The target is an archaeal blue (type 1) copper domain-containing protein.

Target sequence: MLLLASTMIGCIGGDDDTSSETTDDDGETPQSNNVDITGFAFSPETLTISVGDTVTWTNKESATHTATADDGEFDSGNLGNGDTFSHTFTTAGTYTYYCKIHPSMTATIIVE

Starting nanobody, numbered sequentially along the chain: EVQLVESGGGLVQAGGSLRLSCVASGITSLSDDMAWYRQPPGNERDWVATIVGDVTDYADSVKGRFTVSRDNAKNTLYLQMNSLEPEDTATYYCWDFDRRIWGQGTLVTVSS

Predicted structure:
């Protein structure tokens, strides 16, 4: 696939070779499967991912937080400033979760 | 069946202090992750304080006046309530995050 000006590859026509760099196919910056904990909130509050994806939570503030699933599917334990927690979702569904320390902090992972 | 039993409630004058206790009945221990809630007469149950491992936090209305603590040797959760105000009048409940059970409640009445 011939490409001139562009930054990233496409998905059309034989998918990038290679290894190549196209325009439109490039590689746009992909959405991140990251959740930042800041402002006493999970950001994004709702994150949609595919089965098999891993989500990483990062606490960006000094207060301690948790990411704790309502139905027990995951629990980060205490996350201090800069701590991270990762969980891989292998089953489709909707997973609500919250911070145990600050129960009004709630959020959702949708796994499709 | 495991039950949480609060005690230490009663009638107290404004400005006074009370210490509430929460224990599990039977031989099981309290979980490491516990909270206190309160239900004022005619109102919904409100969060008061949380202890998750060694990390504590409080509702703004009680910060500086209430302290949650745990005595592992006695398997008891405490809520020390100082400088009580009439607005603190409520039934106080402990909550066990792991077992997802409420205590039976202890009534605190603060008279002006």
């Amino acid at each position: 696939m011939l490409l001139l000006a562009s930054t990233m590859i496409g998905c059309i026509g034989g998918d990038d070779d290679t290894s190549s760099e196209t325009t439109d196919d490039d590689g746009e910056t992909p959405q991140s499967n990251n959740v930042d904990i800041t402002g006493f909130a999970f950001s994004p509050e709702t994150l949609t991912i595919s089965v098999g994806d891993t989500v990483t939570w990062t606490n960006k503030e000094s207060a301690t937080h948790t990411a704790t699933a309502d139905d027990g599917e995951f629990d980060s334990g205490n996350l201090g400033n800069g701590d991270t927690f990762s969980h891989t979702f292998t089953t489709a569904g909707t997973y609500t979760y919250y911070c145990k320390i600050h129960p009004s902090m709630t959020a959702t992972i949708i796994v499709e | 069946e495991v039950q949480l039993v609060e005690s230490g409630g009663g009638l107290v004058q404004a400005g006074g202090s009370l210490r509430l206790s929460c224990v599990a009945s039977g031989i099981t221990s309290l979980s490491d992750d516990m909270a206190w809630y309160r239900q004022p007469p005619g109102n919904e149950r409100d969060w008061v304080a949380t202890i998750v491992g060694d990390v504590t936090d409080y509702a703004d209305s009680v910060k500086g006046r209430f302290t949650v603590s745990r005595d592992n040797a006695k398997n008891t959760l405490y809520l020390q309530m100082n400088s009580l105000e009439p607005e603190d009048t409520a039934t106080y409940y402990c909550w066990d995050f792991d077992r997802r059970i409420w205590g039976q409640g202890t009534l605190v009445t603060v008279s002006s």

All structures and binding outcomes described here are computational estimates, and none has been measured.

What happens to predicted binding with T56I is that it goes up. Neither Thr56 nor Ile56, in the binder's CDR2, makes a lasting contact with the target, so the contacts do not explain the gain. The substitution is carried into the parent sequence, the best design so far, from which each new variant is made and against which it is judged.

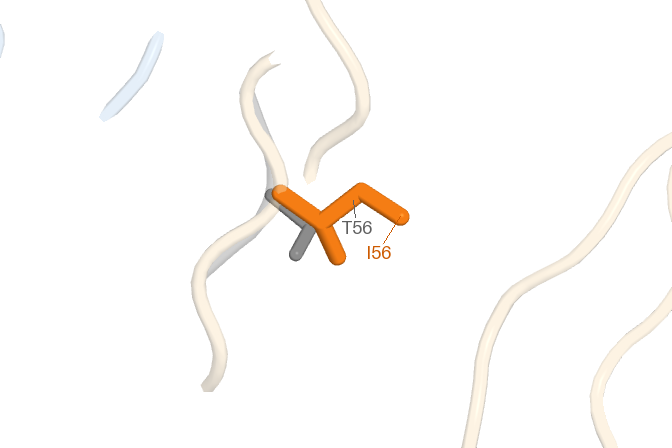
T56I is shown with the old side chain in gray and the new one in orange; target residues, blue in close-ups, are too distant to be drawn. Dashes in these pictures mark polar contacts in a single prediction; the text counts only contacts that most of the models share.

Variant R100I, modelled against the target, shows a loss in affinity. The binder's Arg100, in CDR3, hydrogen-bonds to the backbone of target Asp70 and rests against Asp71, whereas Ile100 holds no contact. A short hydrocarbon side chain probably lacks both the reach and the donor groups to engage this acidic loop. Arg100 is kept.

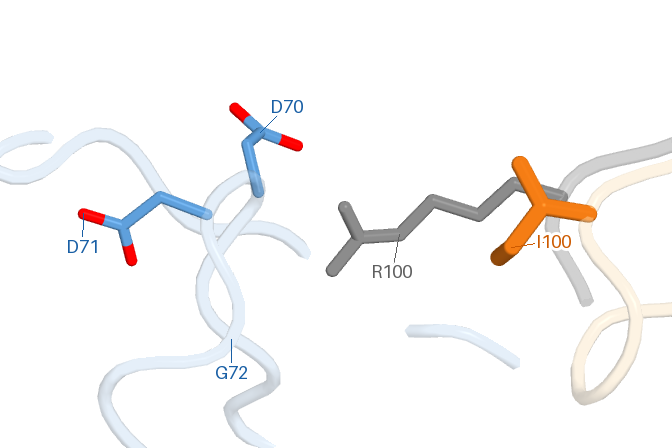
R100I is shown with target Asp70, Asp71 and Gly72.

In the F97E variant, recognition of the target is predicted to be better. Phe97 of CDR3 lies against target Tyr98 and Lys100. Glu97 preserves both contacts and adds a hydrogen bond to the tyrosine, although binder Arg100 no longer touches target Asp71. The new bond and a negative charge near the lysine plausibly account for the gain. The parent sequence becomes T56I/F97E.

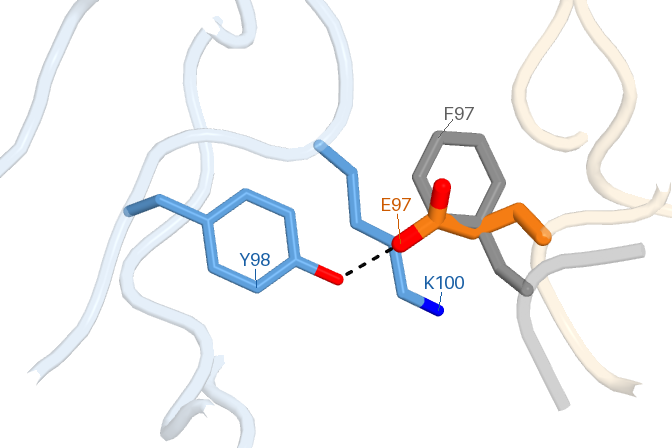
F97E is shown with target Tyr98 and Lys100.

In essence, E97S pushes predicted binding sharply downward. Ser97 only grazes target Tyr98, giving up the glutamate's hydrogen bond and its packing against Tyr98 and Lys100. Serine appears too short to span the gap. New contacts elsewhere, from binder Asp33 to target Lys100 and from binder Arg100 to target Ala69 and Asp70, do not compensate, and Glu97 stays.

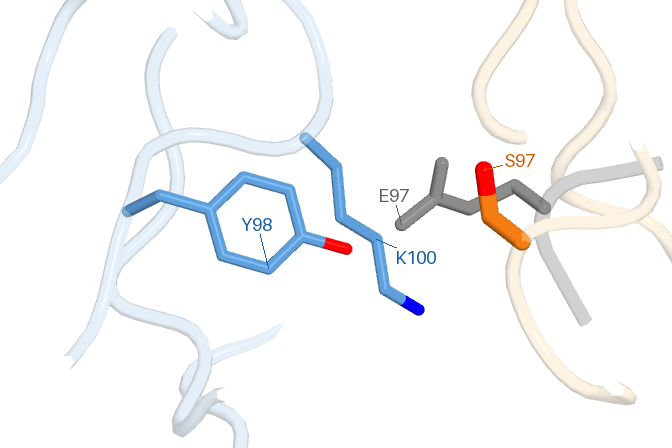
E97S is shown with target Tyr98 and Lys100.

With D57T, what happens to computed binding is that it falls steeply. Asp57 of CDR2 both hydrogen-bonds to and leans on His102, in a target loop. The variant cannot be placed reliably on the target, so its contacts are unknown, but threonine may be unable to stand in for the carboxylate that meets the histidine. Asp57 is retained.

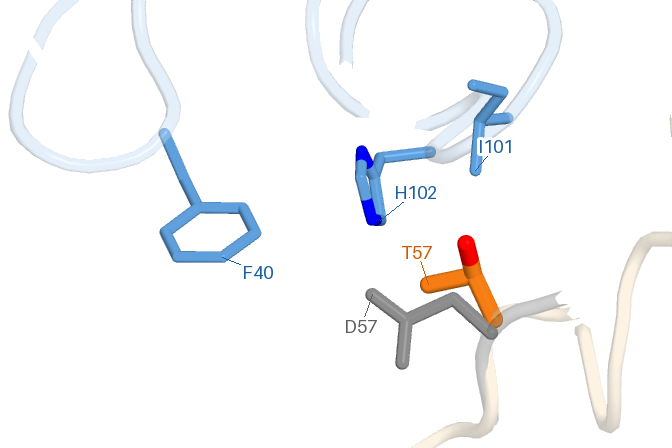
D57T is overlaid on the pose of the parent sequence, with target Phe40, Ile101 and His102.

Variant V52W, assessed against the target, gives a large loss in predicted affinity. Val52 of CDR2 sits against target Lys100 and Ile101 while its backbone hydrogen-bonds to target Asn78. No dependable binding mode emerges with tryptophan, which suggests that the indole is too bulky for this close fit. The substitution is dropped.

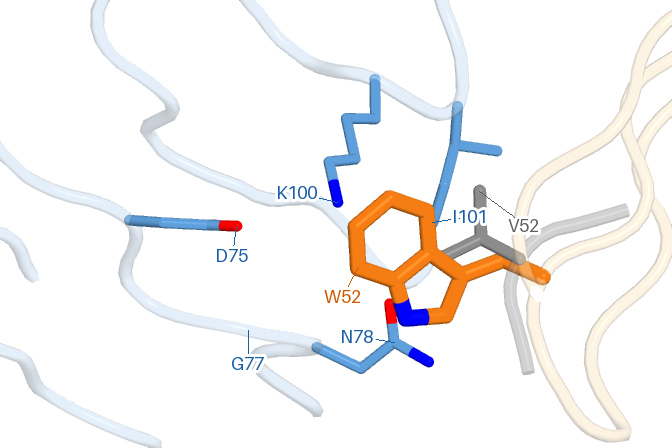
V52W is overlaid on the pose of the parent sequence, with target residues including Asn78, Lys100 and Ile101.

In the D98L variant, modelled recognition of the target is much poorer. The binder's Asp98, in CDR3, forms a salt bridge with target Lys100, and Leu98 finds no stable partner. The likely cost is the removal of negative charge from the neighbourhood of the lysine. Asp98 remains.

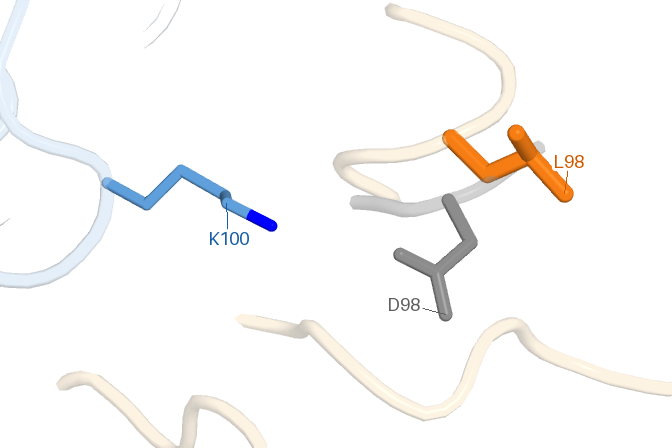
D98L is shown with target Lys100.

Put simply, T50M drives expected binding far downward. Thr50 of CDR2 touches target Ile101 and hydrogen-bonds to its backbone. Met50 spreads across target Lys100, Ile101 and Pro103 but loses the bond. Wider hydrophobic contact seems a poor exchange for a small hydroxyl group at the target's main chain, and methionine is not adopted.

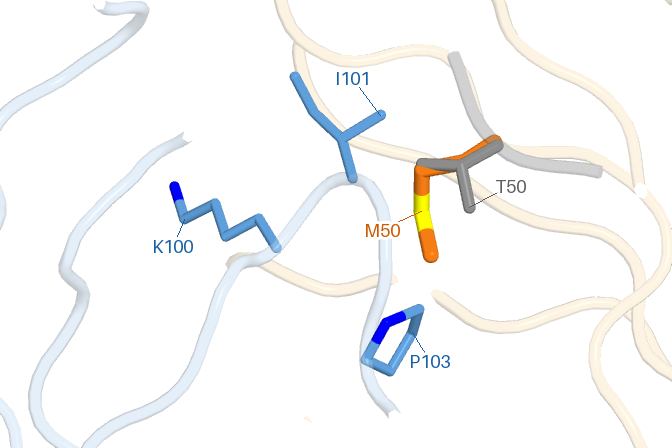
T50M is shown with target Lys100, Ile101 and Pro103.

What happens to predicted binding with R100G is that it drops substantially. Glycine loses the arginine's hydrogen bond to the backbone of target Asp70, and the binder shifts on the target. Binder Glu97 also stops packing against target Tyr98, and binder Asp98 loses its salt bridge to target Lys100. Removing an anchor while adding backbone flexibility may unsettle CDR3 as a whole. The parent sequence is unchanged.

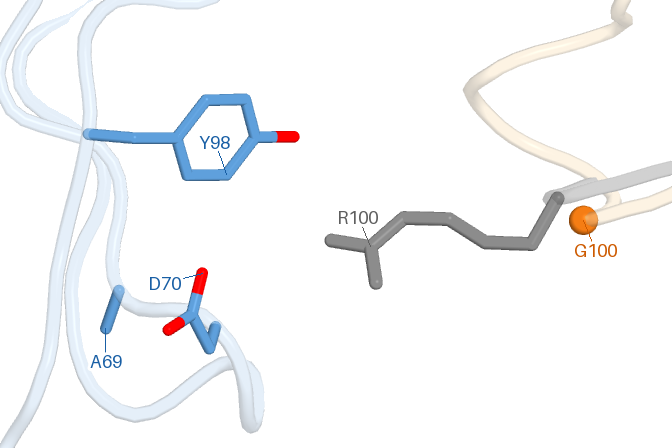
R100G is shown with target Ala69, Asp70 and Tyr98.

Variant V55W, modelled against the target, suffers a large loss in affinity. Val55 of CDR2 nestles against the target's loop residues Thr64 and Ile101. The tryptophan variant has no trustworthy placement, perhaps because a large ring cannot occupy the space that suits valine. Val55 is kept.

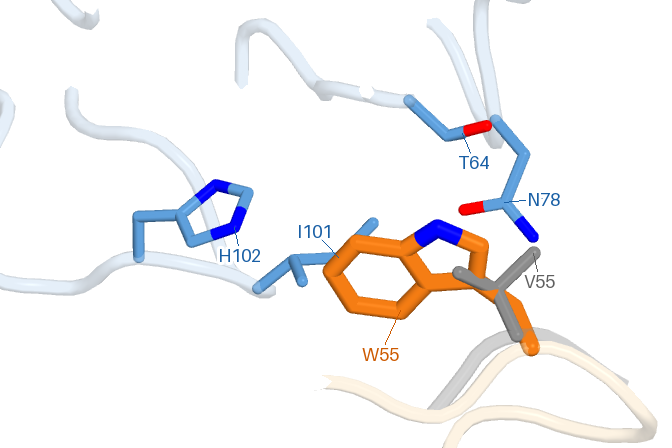
V55W is overlaid on the pose of the parent sequence, with target Thr64, Asn78, Ile101 and His102.

In the T50S variant, predicted recognition of the target improves. Like threonine, Ser50 contacts target Ile101 and hydrogen-bonds to its backbone, so the contacts alone do not explain the difference. Shedding the methyl group may let the hydroxyl settle more comfortably. The parent sequence becomes T50S/T56I/F97E.

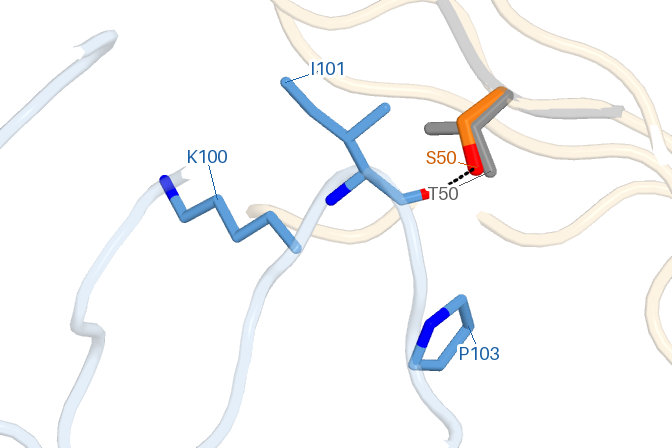
T50S is shown with target Lys100, Ile101 and Pro103.

In essence, S50G pushes computed binding strongly downward. Gly50 has neither the hydrogen bond nor the packing that serine makes with target Ile101, and the binder's framework residue Trp47 loses contact with target His102. Together with the methionine result, this implies that position 50 needs a hydroxyl as well as small size. Ser50 stays.

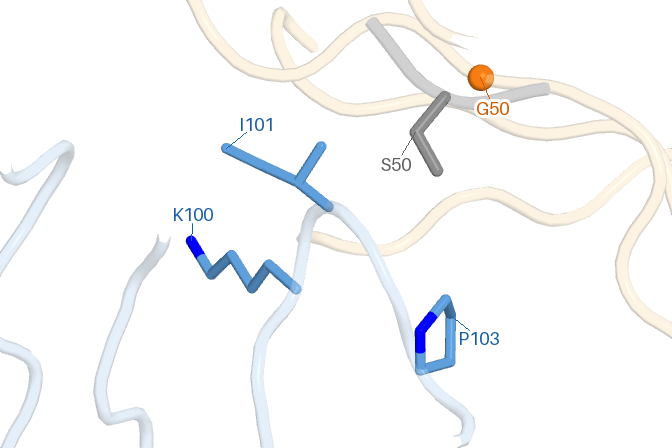
S50G is shown with target Lys100, Ile101 and Pro103.

With V52L, what happens to expected binding is that it declines sharply. Leu52 still touches target Lys100 and Ile101, but its backbone no longer bonds to target Asn78, and binder Val55 parts from target Ile101. Even one extra carbon may be enough to displace CDR2, so valine is retained.

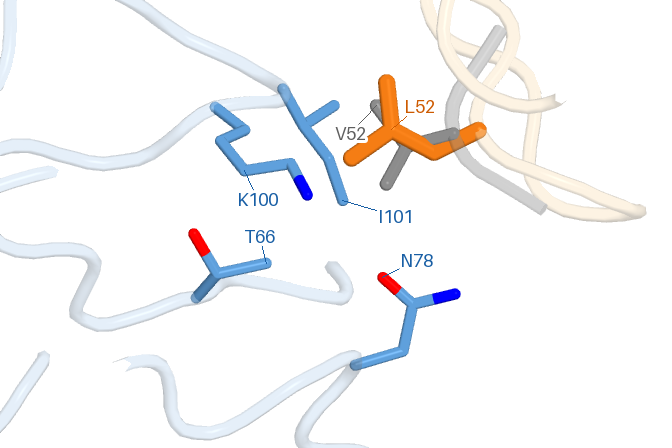
V52L is shown with target Thr66, Asn78, Lys100 and Ile101.

Variant V55L, evaluated against the target, shows a large fall in predicted affinity. Leu55 keeps the contact with target Thr64 but loses that with Ile101. The backbone bond from binder Val52 to target Asn78 also disappears, while binder Asp33 gains packing against target Lys100. The two valines appear to seat CDR2 jointly, since leucine at either position disturbs the other. Val55 remains.

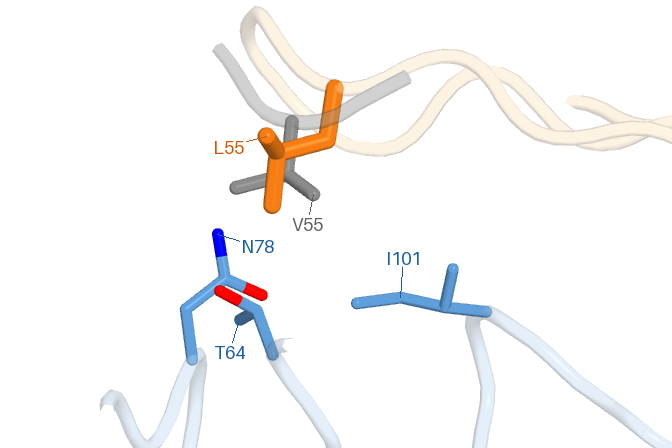
V55L is shown with target Thr64, Asn78 and Ile101.

In the D98E variant, modelled recognition of the target is essentially intact. Binder Glu98 does not maintain the aspartate's salt bridge to target Lys100, or any other persistent contact. Because leucine also loses the bridge and fares much worse, a nearby negative charge may matter more than a fixed ion pair. With no clear gain, the parent sequence keeps Asp98.

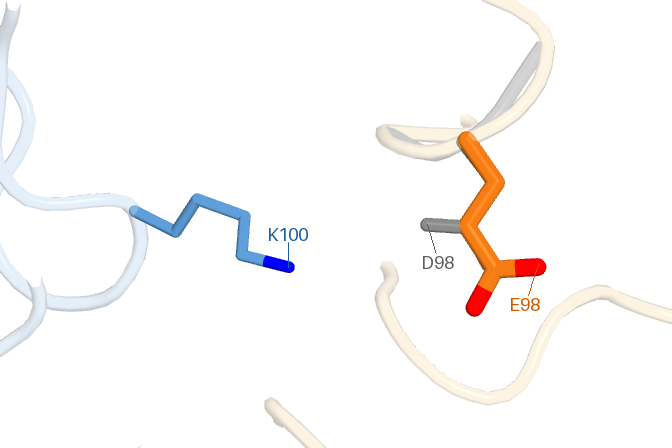
D98E is shown with target Lys100.

Put simply, R100N sends predicted binding far downward. In the current parent sequence, binder Arg100 hydrogen-bonds to target Tyr98 as well as to the backbone of target Asp70, and Asn100 engages neither. Polarity alone seems insufficient without the length, and perhaps the charge, of arginine. The substitution is set aside.

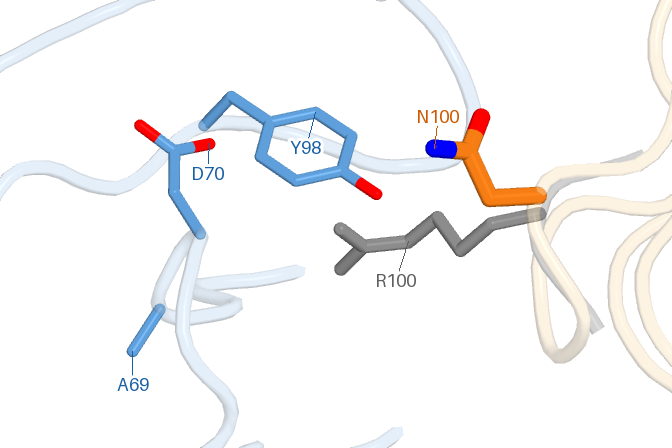
R100N is shown with target Ala69, Asp70 and Tyr98.

What happens to computed binding with V55Y is that it goes down steeply. Whereas valine fits against target Thr64 and Ile101, tyrosine yields no reliable arrangement of the complex. As with tryptophan and leucine, the probable difficulty is a side chain too large for the site. Val55 is again kept.

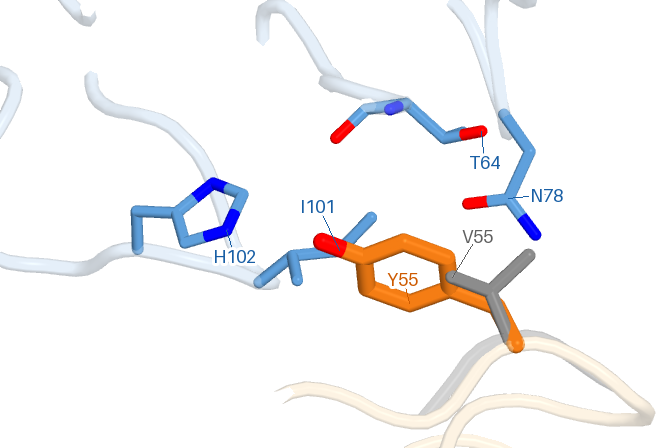
V55Y is overlaid on the pose of the parent sequence, with target Thr64, Asn78, Ile101 and His102.

Variant D57E, modelled against the target, loses affinity. Glu57 touches target Ile101 and His102 but lacks the aspartate's hydrogen bond to the histidine, and binder Trp47 also loses its contact there. Since the charge is conserved, the extra methylene group presumably carries the carboxylate out of bonding position. Asp57 stays.

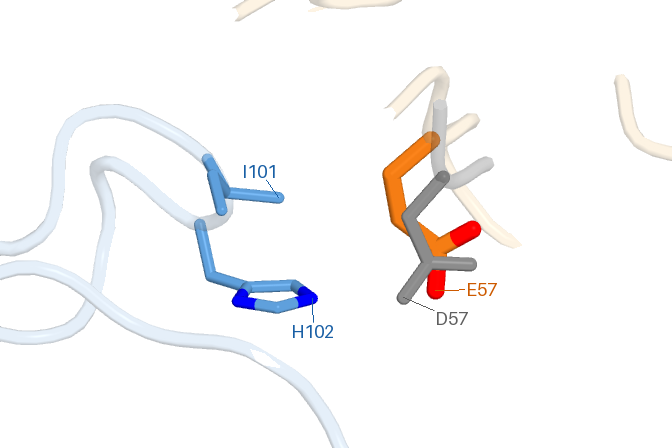
D57E is shown with target Ile101 and His102.

In the E97H variant, recognition of the target is predicted to be poorer. His97 reproduces the glutamate's hydrogen bond to target Tyr98 and its packing against Tyr98 and Lys100. Binder Asp33 and Ser50 gain contacts with target Lys100, but binder Arg100 loses its hydrogen bond to target Tyr98. That loss, or the missing negative charge beside the lysine, may explain the decline. Glu97 is retained.

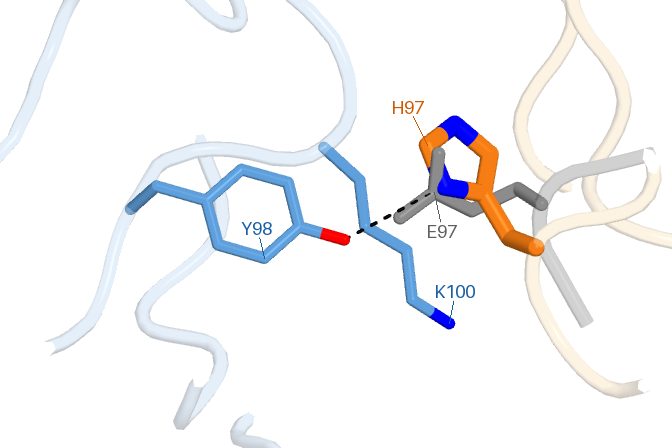
E97H is shown with target Tyr98 and Lys100.

The best design overall is T50S/T56I/F97E, which has a confidently modelled interface and is predicted to bind far better than the starting nanobody.

Final sequence: EVQLVESGGGLVQAGGSLRLSCVASGITSLSDDMAWYRQPPGNERDWVASIVGDVIDYADSVKGRFTVSRDNAKNTLYLQMNSLEPEDTATYYCWDEDRRIWGQGTLVTVSS

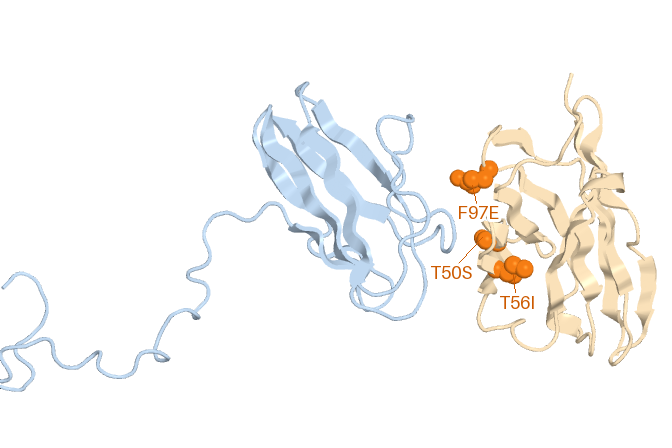
The whole final complex is shown with the target in pale blue, the binder in pale orange and the side chains of T50S/T56I/F97E as orange spheres.

The predictions favor a binder that meets the target's Lys100 to Pro103 loop with compact CDR2 side chains. Position 50 needs a small hydroxyl, preferably that of serine, to bond to the backbone of target Ile101. Valine suits positions 52 and 55, both against that isoleucine, and aspartate at 57 has the length to bond to target His102. Isoleucine is preferred to threonine at 56 for reasons the contacts do not reveal. Binder Asp33 in CDR1 forms a salt bridge with target Lys100, and framework Trp47 covers target His102 and Pro103, although no variant tests either.

In CDR3, the predictions favor charge and reach: glutamate at 97 against target Tyr98 and Lys100, either acidic residue at 98, and arginine at 100 to bond to target Tyr98 and the Asp70 backbone. They weigh against enlarging the CDR2 contact residues even conservatively, removing the hydroxyl at 50, shortening the side chains at 97 or 100, and giving up the negative charges around target Lys100 and His102.